# Recognition of an RQC P-site tRNA stabilizing factor by a nanobody

The target, a bacterial RQC P-site tRNA stabilizing factor: MAKGNSRGEDVRLDKFLQLSRLVKRRVSAREACRGGRVQVNGRIARPGREVKVGDEITLIWGRKALTVKVLALPERSIPASQAKTLYSIIGEESIPSPEYQDFS

The starting nanobody: QVQLQESGGGLVQAGGSLRLSCAASGSDVSRLAVGWYRQAPGKQRELVAVIVFALTEYADSVKGRFTISRDNAKNTVYLQMDSLRPEDTAVYYCNAKELRRGGQEYWGQGTQVTVSS

A model of the two together, with the target as the first chain:
Amino acid sequence: MAKGNSRGEDVRLDKFLQLSRLVKRRVSAREACRGGRVQVNGRIARPGREVKVGDEITLIWGRKALTVKVLALPERSIPASQAKTLYSIIGEESIPSPEYQDFS
Amino acid sequence: QVQLQESGGGLVQAGGSLRLSCAASGSDVSRLAVGWYRQAPGKQRELVAVIVFALTEYADSVKGRFTISRDNAKNTVYLQMDSLRPEDTAVYYCNAKELRRGGQEYWGQGTQVTVSS
């Protein structure tokens, strides 16, 4: 059994978002990336962007921006109960909307 | 510490155009939620446009007339205002919000826009 954490350990952004359950379906993760709703390390990222441990990912979902730090990169799907071990939440902020003026 | 400096306000006739600029320092505007607010005399401050990442949103009163954009190389956010109306008369403020834990909100000093009939 080759144990090389081979040079193929690159995990695509859309796959990581699905595996971590930050986005339920990979198609939706690709759509979020293509729509410019996802940044990696402060730059809008395409679905195929390589993700590495230590990367900071910001995802816009609804009226919120969620920023996570990548802690682990699985090669296979993991149980939903363990998905949150792949990242730590380092920020969660409300996005102002002209349709709903924020009271805070 | 983020600092914002607005420019581009002035007096313009109805139907005219102005472009407001919000030059930022201390953080990349590409990482921020940046909005333009306006406040007319005797009225509450209202958000008219916001840009975050590749997303933009507009108040109904300005849709089709105002365009928010960002130039990352100049670290500047713009509000292009076309087909101006007297009701657009207000002080316009740039606002930036950090999207990280402990992040802060910053305001510029404001720039006056006056639309004459």
């Amino acid at each position: 059994m080759a144990k090389g954490n081979s040079r193929g350990e690159d995990v695509r952004l859309d796959k990581f978002l699905q595996l971590s359950r930050l986005v339920k379906r990979r198609v939706s993760a690709r759509e979020a990336c293509r729509g410019g709703r996802v940044q990696v390390n402060g730059r809008i990222a395409r679905p195929g962007r390589e993700v590495k441990v230590g990367d900071e990912i910001t995802l816009i979902w609804g009226r919120k921006a969620l920023t996570v730090k990548v802690l682990a990169l699985p090669e296979r799907s993991i149980p939903a109960s363990q998905a949150k071990t792949l990242y730590s939440i380092i920020g969660e902020e409300s996005i102002p909307s002209p349709e709903y003026q924020d009271f805070s | 510490q983020v600092q914002l400096q607005e420019s581009g306000g002035g007096l313009v006739q109805a139907g005219g155009s102005l472009r407001l600029s919000c030059a930022a320092s201390g953080s990349d505007v590409s990482r921020l939620a940046v909005g333009w607010y306006r406040q007319a005399p005797g009225k509450q401050r209202e958000l008219v446009a916001v840009i975050v990442f590749a997303l933009t949103e507009y108040a109904d009163s300005v849709k089709g007339r105002f365009t928010i954009s960002r130039d990352n190389a100049k670290n500047t956010v713009y509000l292009q205002m076309d087909s101006l109306r007297p009701e657009d008369t207000a002080v316009y403020y740039c606002n930036a919000k950090e999207l990280r834990r402990g992040g802060q909100e910053y305001w510029g000093q404001g720039t006056q826009v006056t639309v004459s009939s």

The site comprises the target's G35–I44 segment, strand and loop residues from E56 to T67, and an extended stretch from I89 to Q101. The binder's CDR1 meets target Q39, N41 and G42, while CDR2 covers the surface around target I60. CDR3 and framework L47 lie along the extended stretch. Numbering is sequential along each chain and follows no antibody scheme.

All structures and binding effects described here are computed, not measured. Mutations are always in the binder, and each variant is compared with the reference, the best design up to that point.

1. Y58→F with R101→K leaves predicted affinity essentially unchanged, and the starting design remains the reference. Either ring at 58 only grazes target P98. K101 keeps the main-chain hydrogen bond to target I90 but loses the arginine's packing there and its bond to the target I89 backbone, which suggests that those contacts contribute little.

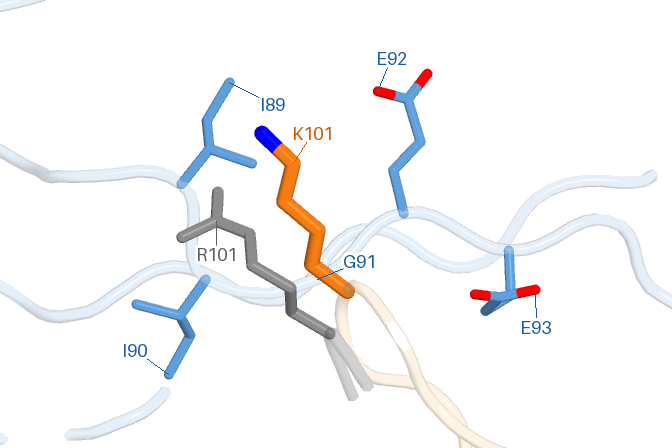
R101→K beside target I89–E93, with the old side chain gray, the new one orange and target residues blue. Here and below, any dashes link polar atoms that lie close in one sampled model; some don't hold up in repeat predictions, and the text doesn't count them.

2. V52→W, L55→Y and E98→N together are predicted to impair binding severely. No reliable complex emerges. In the reference, V52 and L55 both rest against target I60, so two large rings may overfill that space, although the mutations cannot be judged separately.

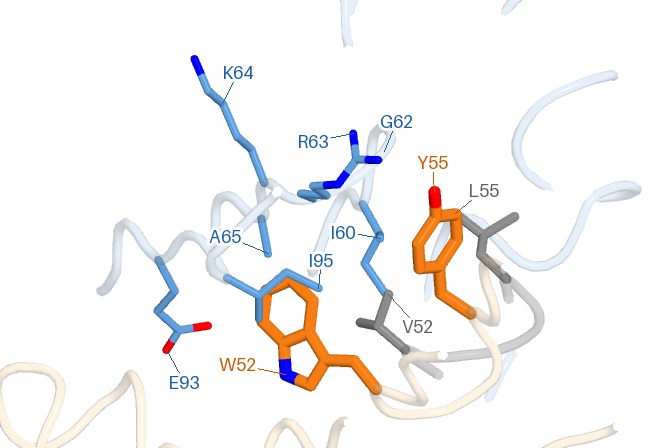
V52→W and L55→Y near target I60, R63 and I95.

3. F53→A is expected to enhance affinity and becomes the reference. The phenylalanine spreads over target R37, V38, Q39, I44, T58 and I60, whereas alanine keeps only Q39. Elsewhere, binder S30 gains a hydrogen bond to the target G42 backbone, and binder R31 a salt bridge with target E56. Despite its extensive contacts, the ring may have kept neighboring residues from settling.

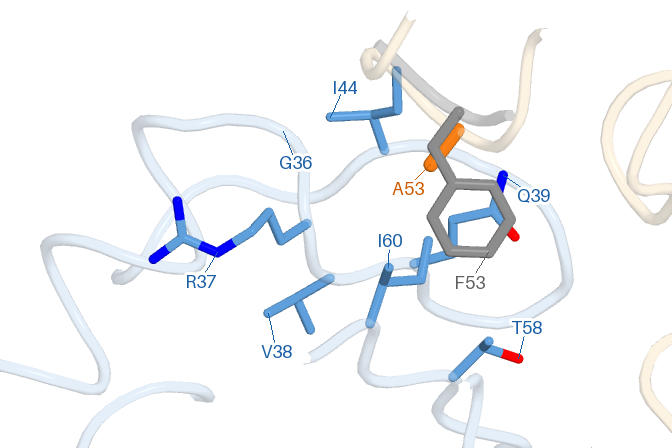
F53→A among target G36–Q39, I44, T58 and I60.

4. With L99→T and G102→V, predicted affinity decreases sharply, and the binder has no dependable placement. In the reference, L99 contacts target A65 and hydrogen-bonds through its backbone to target T67, while G102 brushes target E93. Both replacements are β-branched and could restrict the shape of CDR3.

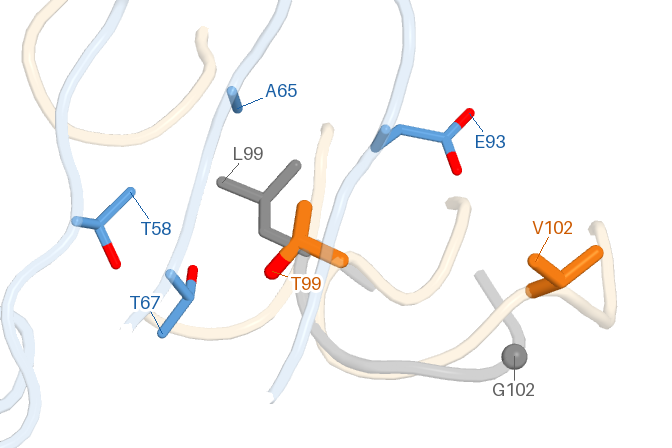
L99→T and G102→V near target T58, A65, T67 and E93.

5. L55→F is disfavored by the calculation. The ring retains target I60 but exchanges target R37 for I95. Binder K97 and G103 also lose hydrogen bonds to target S94 and E93, respectively, so the added bulk appears to disturb even CDR3.

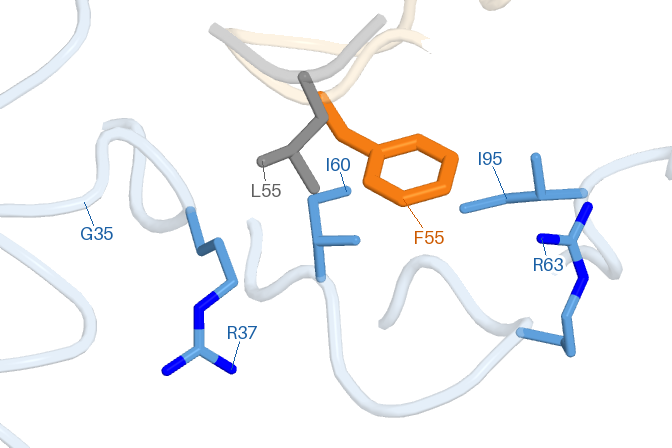
L55→F near target R37, I60 and I95.

6. V52→Y is expected to reduce affinity greatly. Tyrosine preserves the contacts with target I60 and I95 and adds a hydrogen bond to target R63. However, binder R31 loses its salt bridge with target E56, and binder E57 parts from target S97. The new bond probably cannot repay the cost of accommodating a ring.

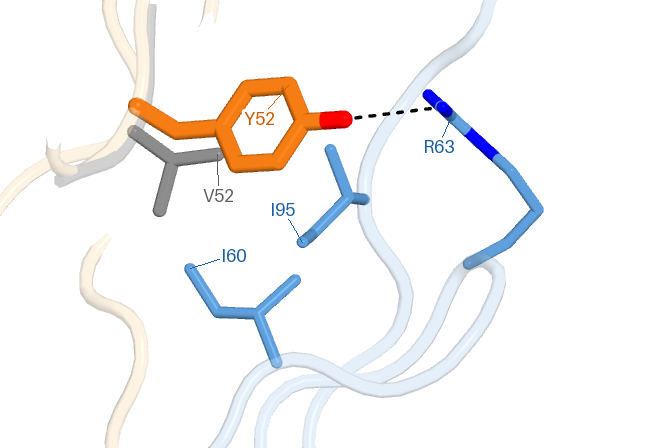
V52→Y beside target I60, R63 and I95.

7. S30→N is predicted to be highly damaging. Asparagine keeps the serine's hydrogen bonds to target Q39 and G42, and the only contact lost is between binder E57 and target S97. The contacts do not explain so large an effect.

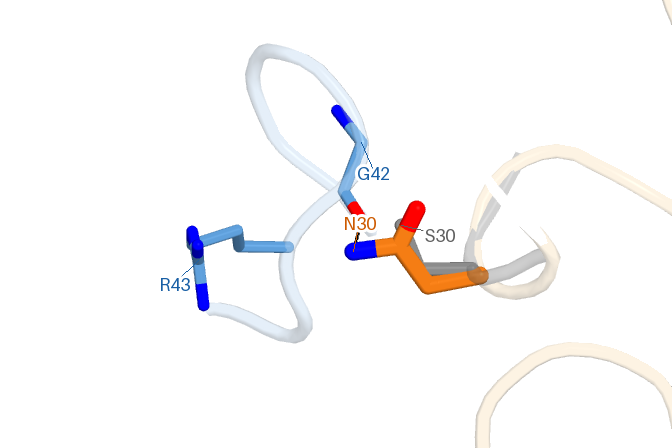
S30→N next to target G42 and R43.

8. The combination of S30→V, V50→E and L99→F is strongly disfavored by the calculation. It yields no credible binding mode. Valine removes the hydroxyl at 30, glutamate brings charge near the nonpolar target I95, P96 and P98, and phenylalanine adds bulk near target A65. Any of these could be responsible.

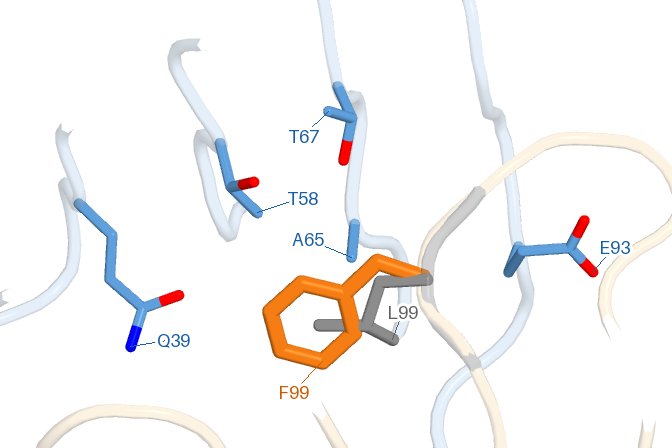
L99→F near target T58, A65 and T67, with the variant laid onto the earlier design's pose.

9. S30→H with G103→A is predicted to impair binding markedly. Histidine retains the hydrogen bonds at 30 and presses against target G42 and R43, but neighboring binder R31 loses its salt bridge. At 103, a backbone hydrogen bond to target E93 gives way to simple packing. Crowding at 30 would agree with the asparagine result, though A103 may share the cost.

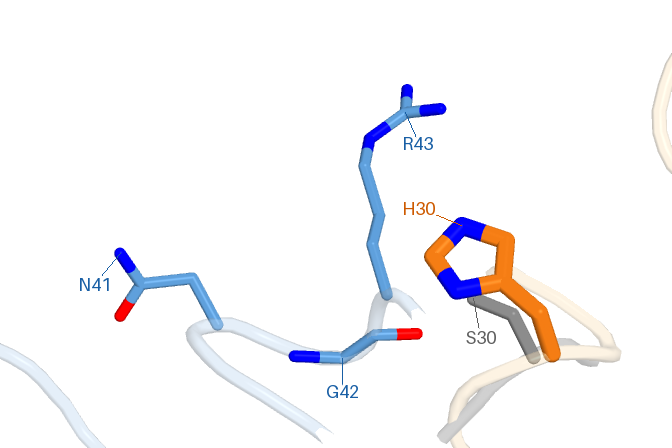
S30→H beside target N41, G42 and R43.

10. With S30→G, L55→V and R101→Y, predicted affinity increases, and all three pass into the reference. Tyrosine lies along target I89–E92 and keeps the main-chain bond to I90, plausibly because a flat ring suits an exposed strand. V55 holds target R37 and I60 as leucine did. G30 keeps the backbone bond to target Q39 but loses the bond to G42, while binder D28 gains a salt bridge with target R43. The benefit cannot be assigned to one mutation.

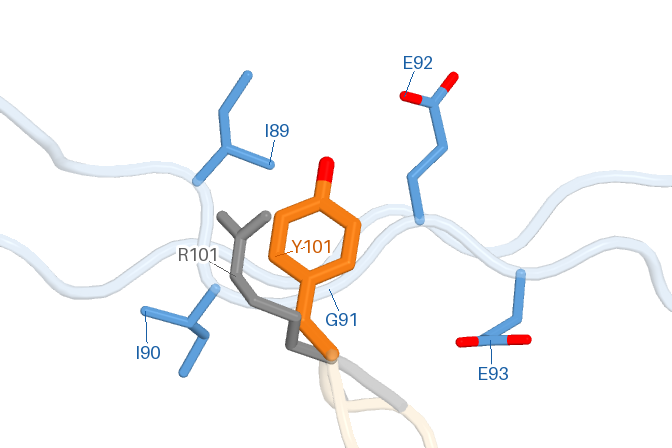
R101→Y along target I89–E93.

11. A33→I with A54→G is predicted to be advantageous, and the pair is carried forward. I33 lightly touches target E93–P96, where alanine made no steady contact. G54 gives up packing against target G36 but preserves the main-chain hydrogen bond. Binder A53 now reaches target I60, and binder L99 shifts from target A65, T67 and E93 to T58. Either mutation may allow a closer fit.

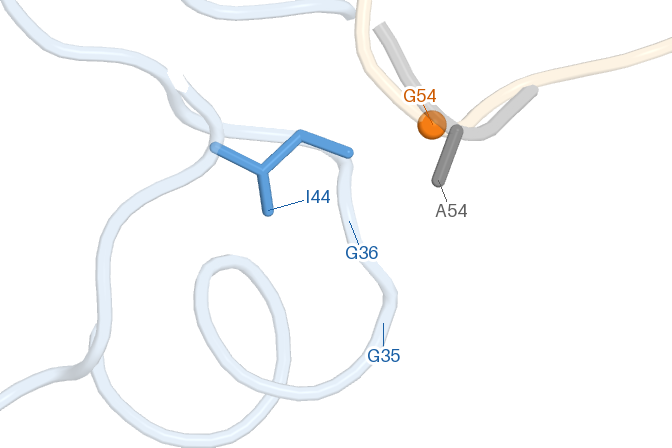
A54→G near target G35, G36 and I44.

12. I33→F, G54→R and E98→I are expected to reduce affinity substantially. F33 leans on target I95 and P96, R54 adds contact with target G36 and I44, and position 98 remains marginal. Binder A53 loses target I60, and binder L99 moves from target T58 back to T67 and E93. The larger side chains may undo the preceding adjustment.

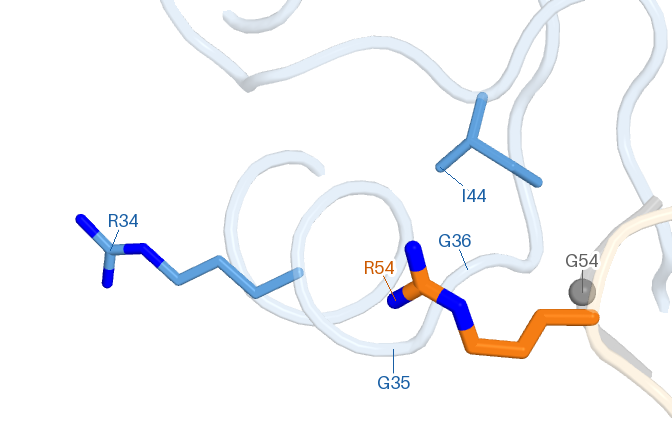
G54→R near target R34–G36 and I44.

13. E57→R with Y101→W is predicted to be tolerated, without displacing the reference. R57 trades the salt bridge with target R63 for a hydrogen bond to the target G62 backbone. Tryptophan covers target I89–G91, much as tyrosine does, but misses E92. Unless the effects cancel, neither the charge at 57 nor the exact ring at 101 is critical.

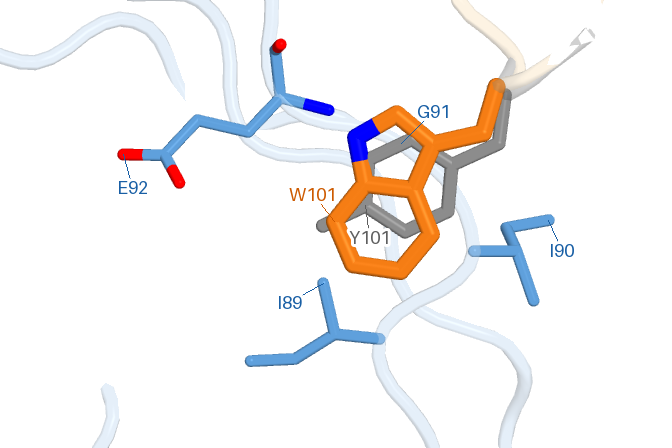
Y101→W along target I89–E92.

14. Predicted affinity scarcely moves with R31→N and A53→S, so the reference stands. N31 loses the contact with target N41 and the salt bridge with target E56. S53 loses target I60 but hydrogen-bonds to the target G36 backbone, and binder R70 gains a bond to target Q39. The salt bridge seems replaceable, so its loss alone is unlikely to explain earlier setbacks.

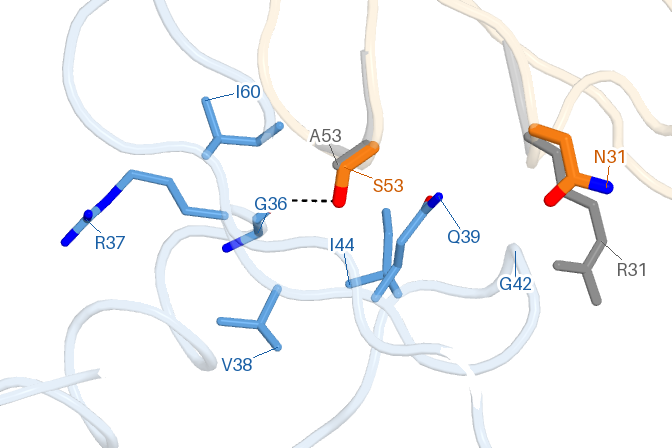
A53→S and R31→N near target G36–Q39, G42 and I60.

15. V52→L with E57→Q is neutral in the calculation and is not retained. Leucine contacts target I60 and I95 just as valine does, suggesting room for a modest aliphatic extension. Glutamine stays against target P98 without the salt bridge to target R63.

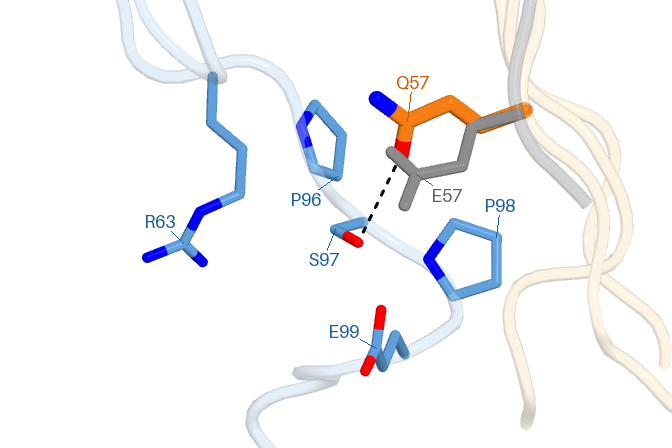
E57→Q near target R63 and P96–E99.

16. G30→E with Y101→W is predicted to be very damaging. E30 loses the backbone bond to target Q39 and only skims target I44, while binder R31 loses both its partners. W101 retains packing with target I90 and G91 but no main-chain bond. Because tryptophan is tolerated in variant 13, glutamate is the likelier cause.

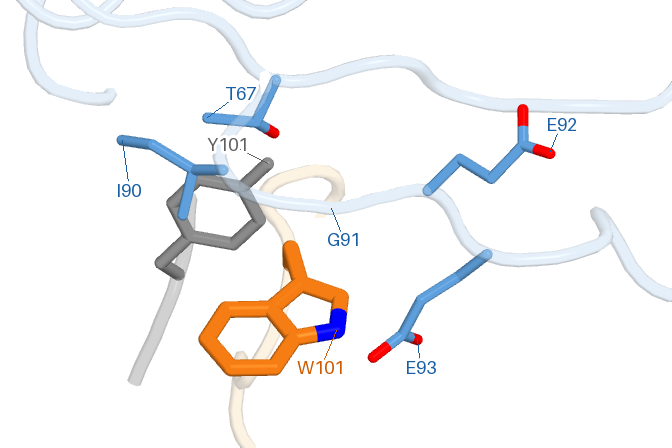
Y101→W near target T67 and I90–E93, with the old binder laid onto the new pose.

17. A53→S alone has no appreciable effect on predicted affinity, and alanine stays. Serine keeps target Q39 and I60 and adds a hydrogen bond to the target G36 backbone. That bond may merely offset the cost of taking the hydroxyl out of water.

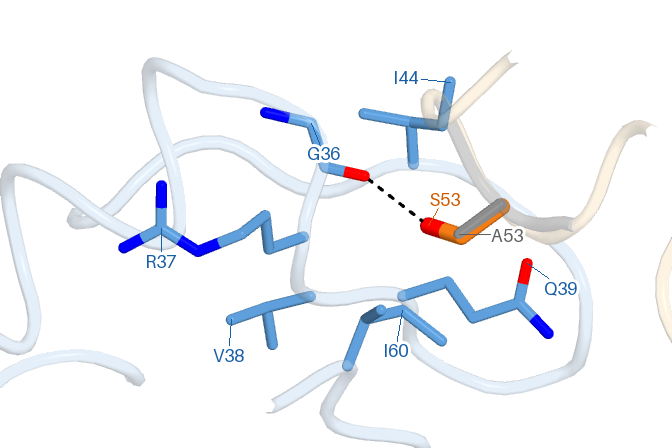
A53→S among target G36–Q39, I44 and I60.

18. E57→N is predicted to be tolerated, leaving the reference in place. The salt bridge with target R63 disappears, while contact with target P98 persists. Tested alone, this mutation supports the inference that the ion pair contributes little.

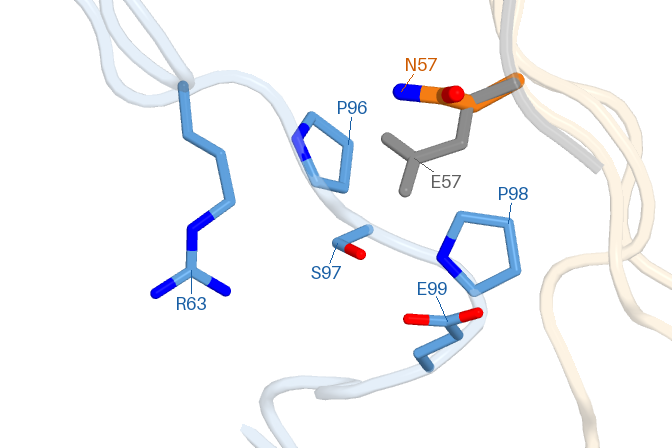
E57→N near target R63 and P96–E99.

19. I33→D is expected to reduce affinity drastically. No trustworthy complex is obtained. Although isoleucine touches the target only lightly, a carboxylate here would face the acidic target E93 and the nonpolar I95 and P96, probably incurring both repulsion and a desolvation penalty.

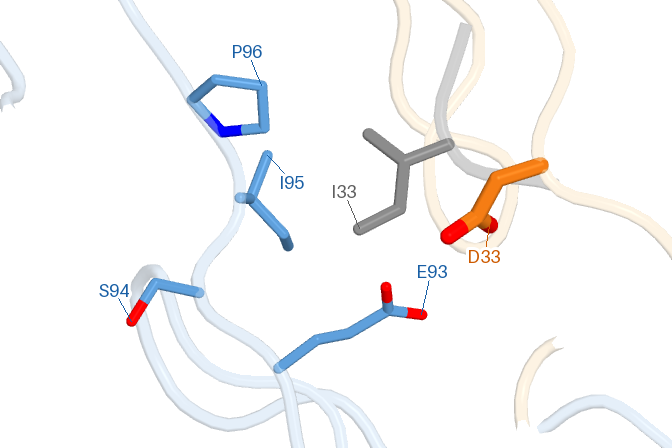
I33→D beside target E93–P96.

The best design overall is variant 11, which carries S30→G, A33→I, F53→A, A54→G, L55→V and R101→Y. Its interface is modelled with confidence, and it is predicted to bind far better than the starting nanobody.

Its sequence: QVQLQESGGGLVQAGGSLRLSCAASGSDVGRLIVGWYRQAPGKQRELVAVIVAGVTEYADSVKGRFTISRDNAKNTVYLQMDSLRPEDTAVYYCNAKELRYGGQEYWGQGTQVTVSS

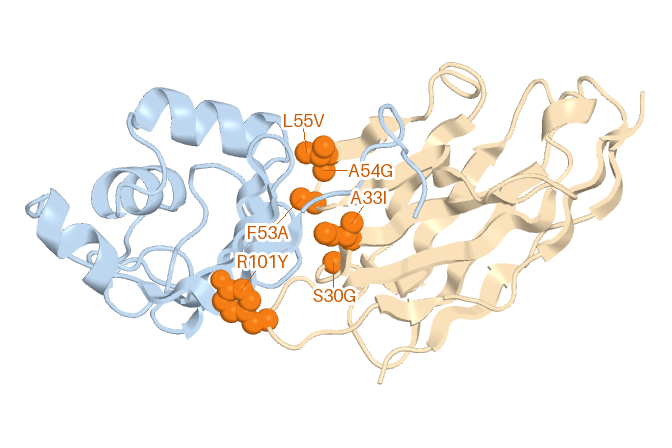
The final complex, with the target pale blue, the binder pale orange and side chains that differ from the start as orange spheres.

Against this target, the predictions favor a compact CDR2 over target I60 and I95, with valine or leucine at binder 52, alanine or serine at 53, and valine or leucine at 55. Main-chain hydrogen bonds hold binder 30 to target Q39, binder 54 to target G36 and binder 101 to target I90. The best design has glycine at 30 and 54, isoleucine at 33 and an aromatic ring at 101, though each arrives with other mutations. Binder L47 and V50 cover the target's I95–P98 stretch, K97 pairs with target E93, and L99 rests on target T58. The salt bridges made by binder 31 and 57 appear dispensable.

The calculations argue against aromatic rings at 52, 53 and 55, side chains larger than serine at 30, and negative charge at 33. Close fit of small residues appears to matter more at this site than additional contacts from large ones.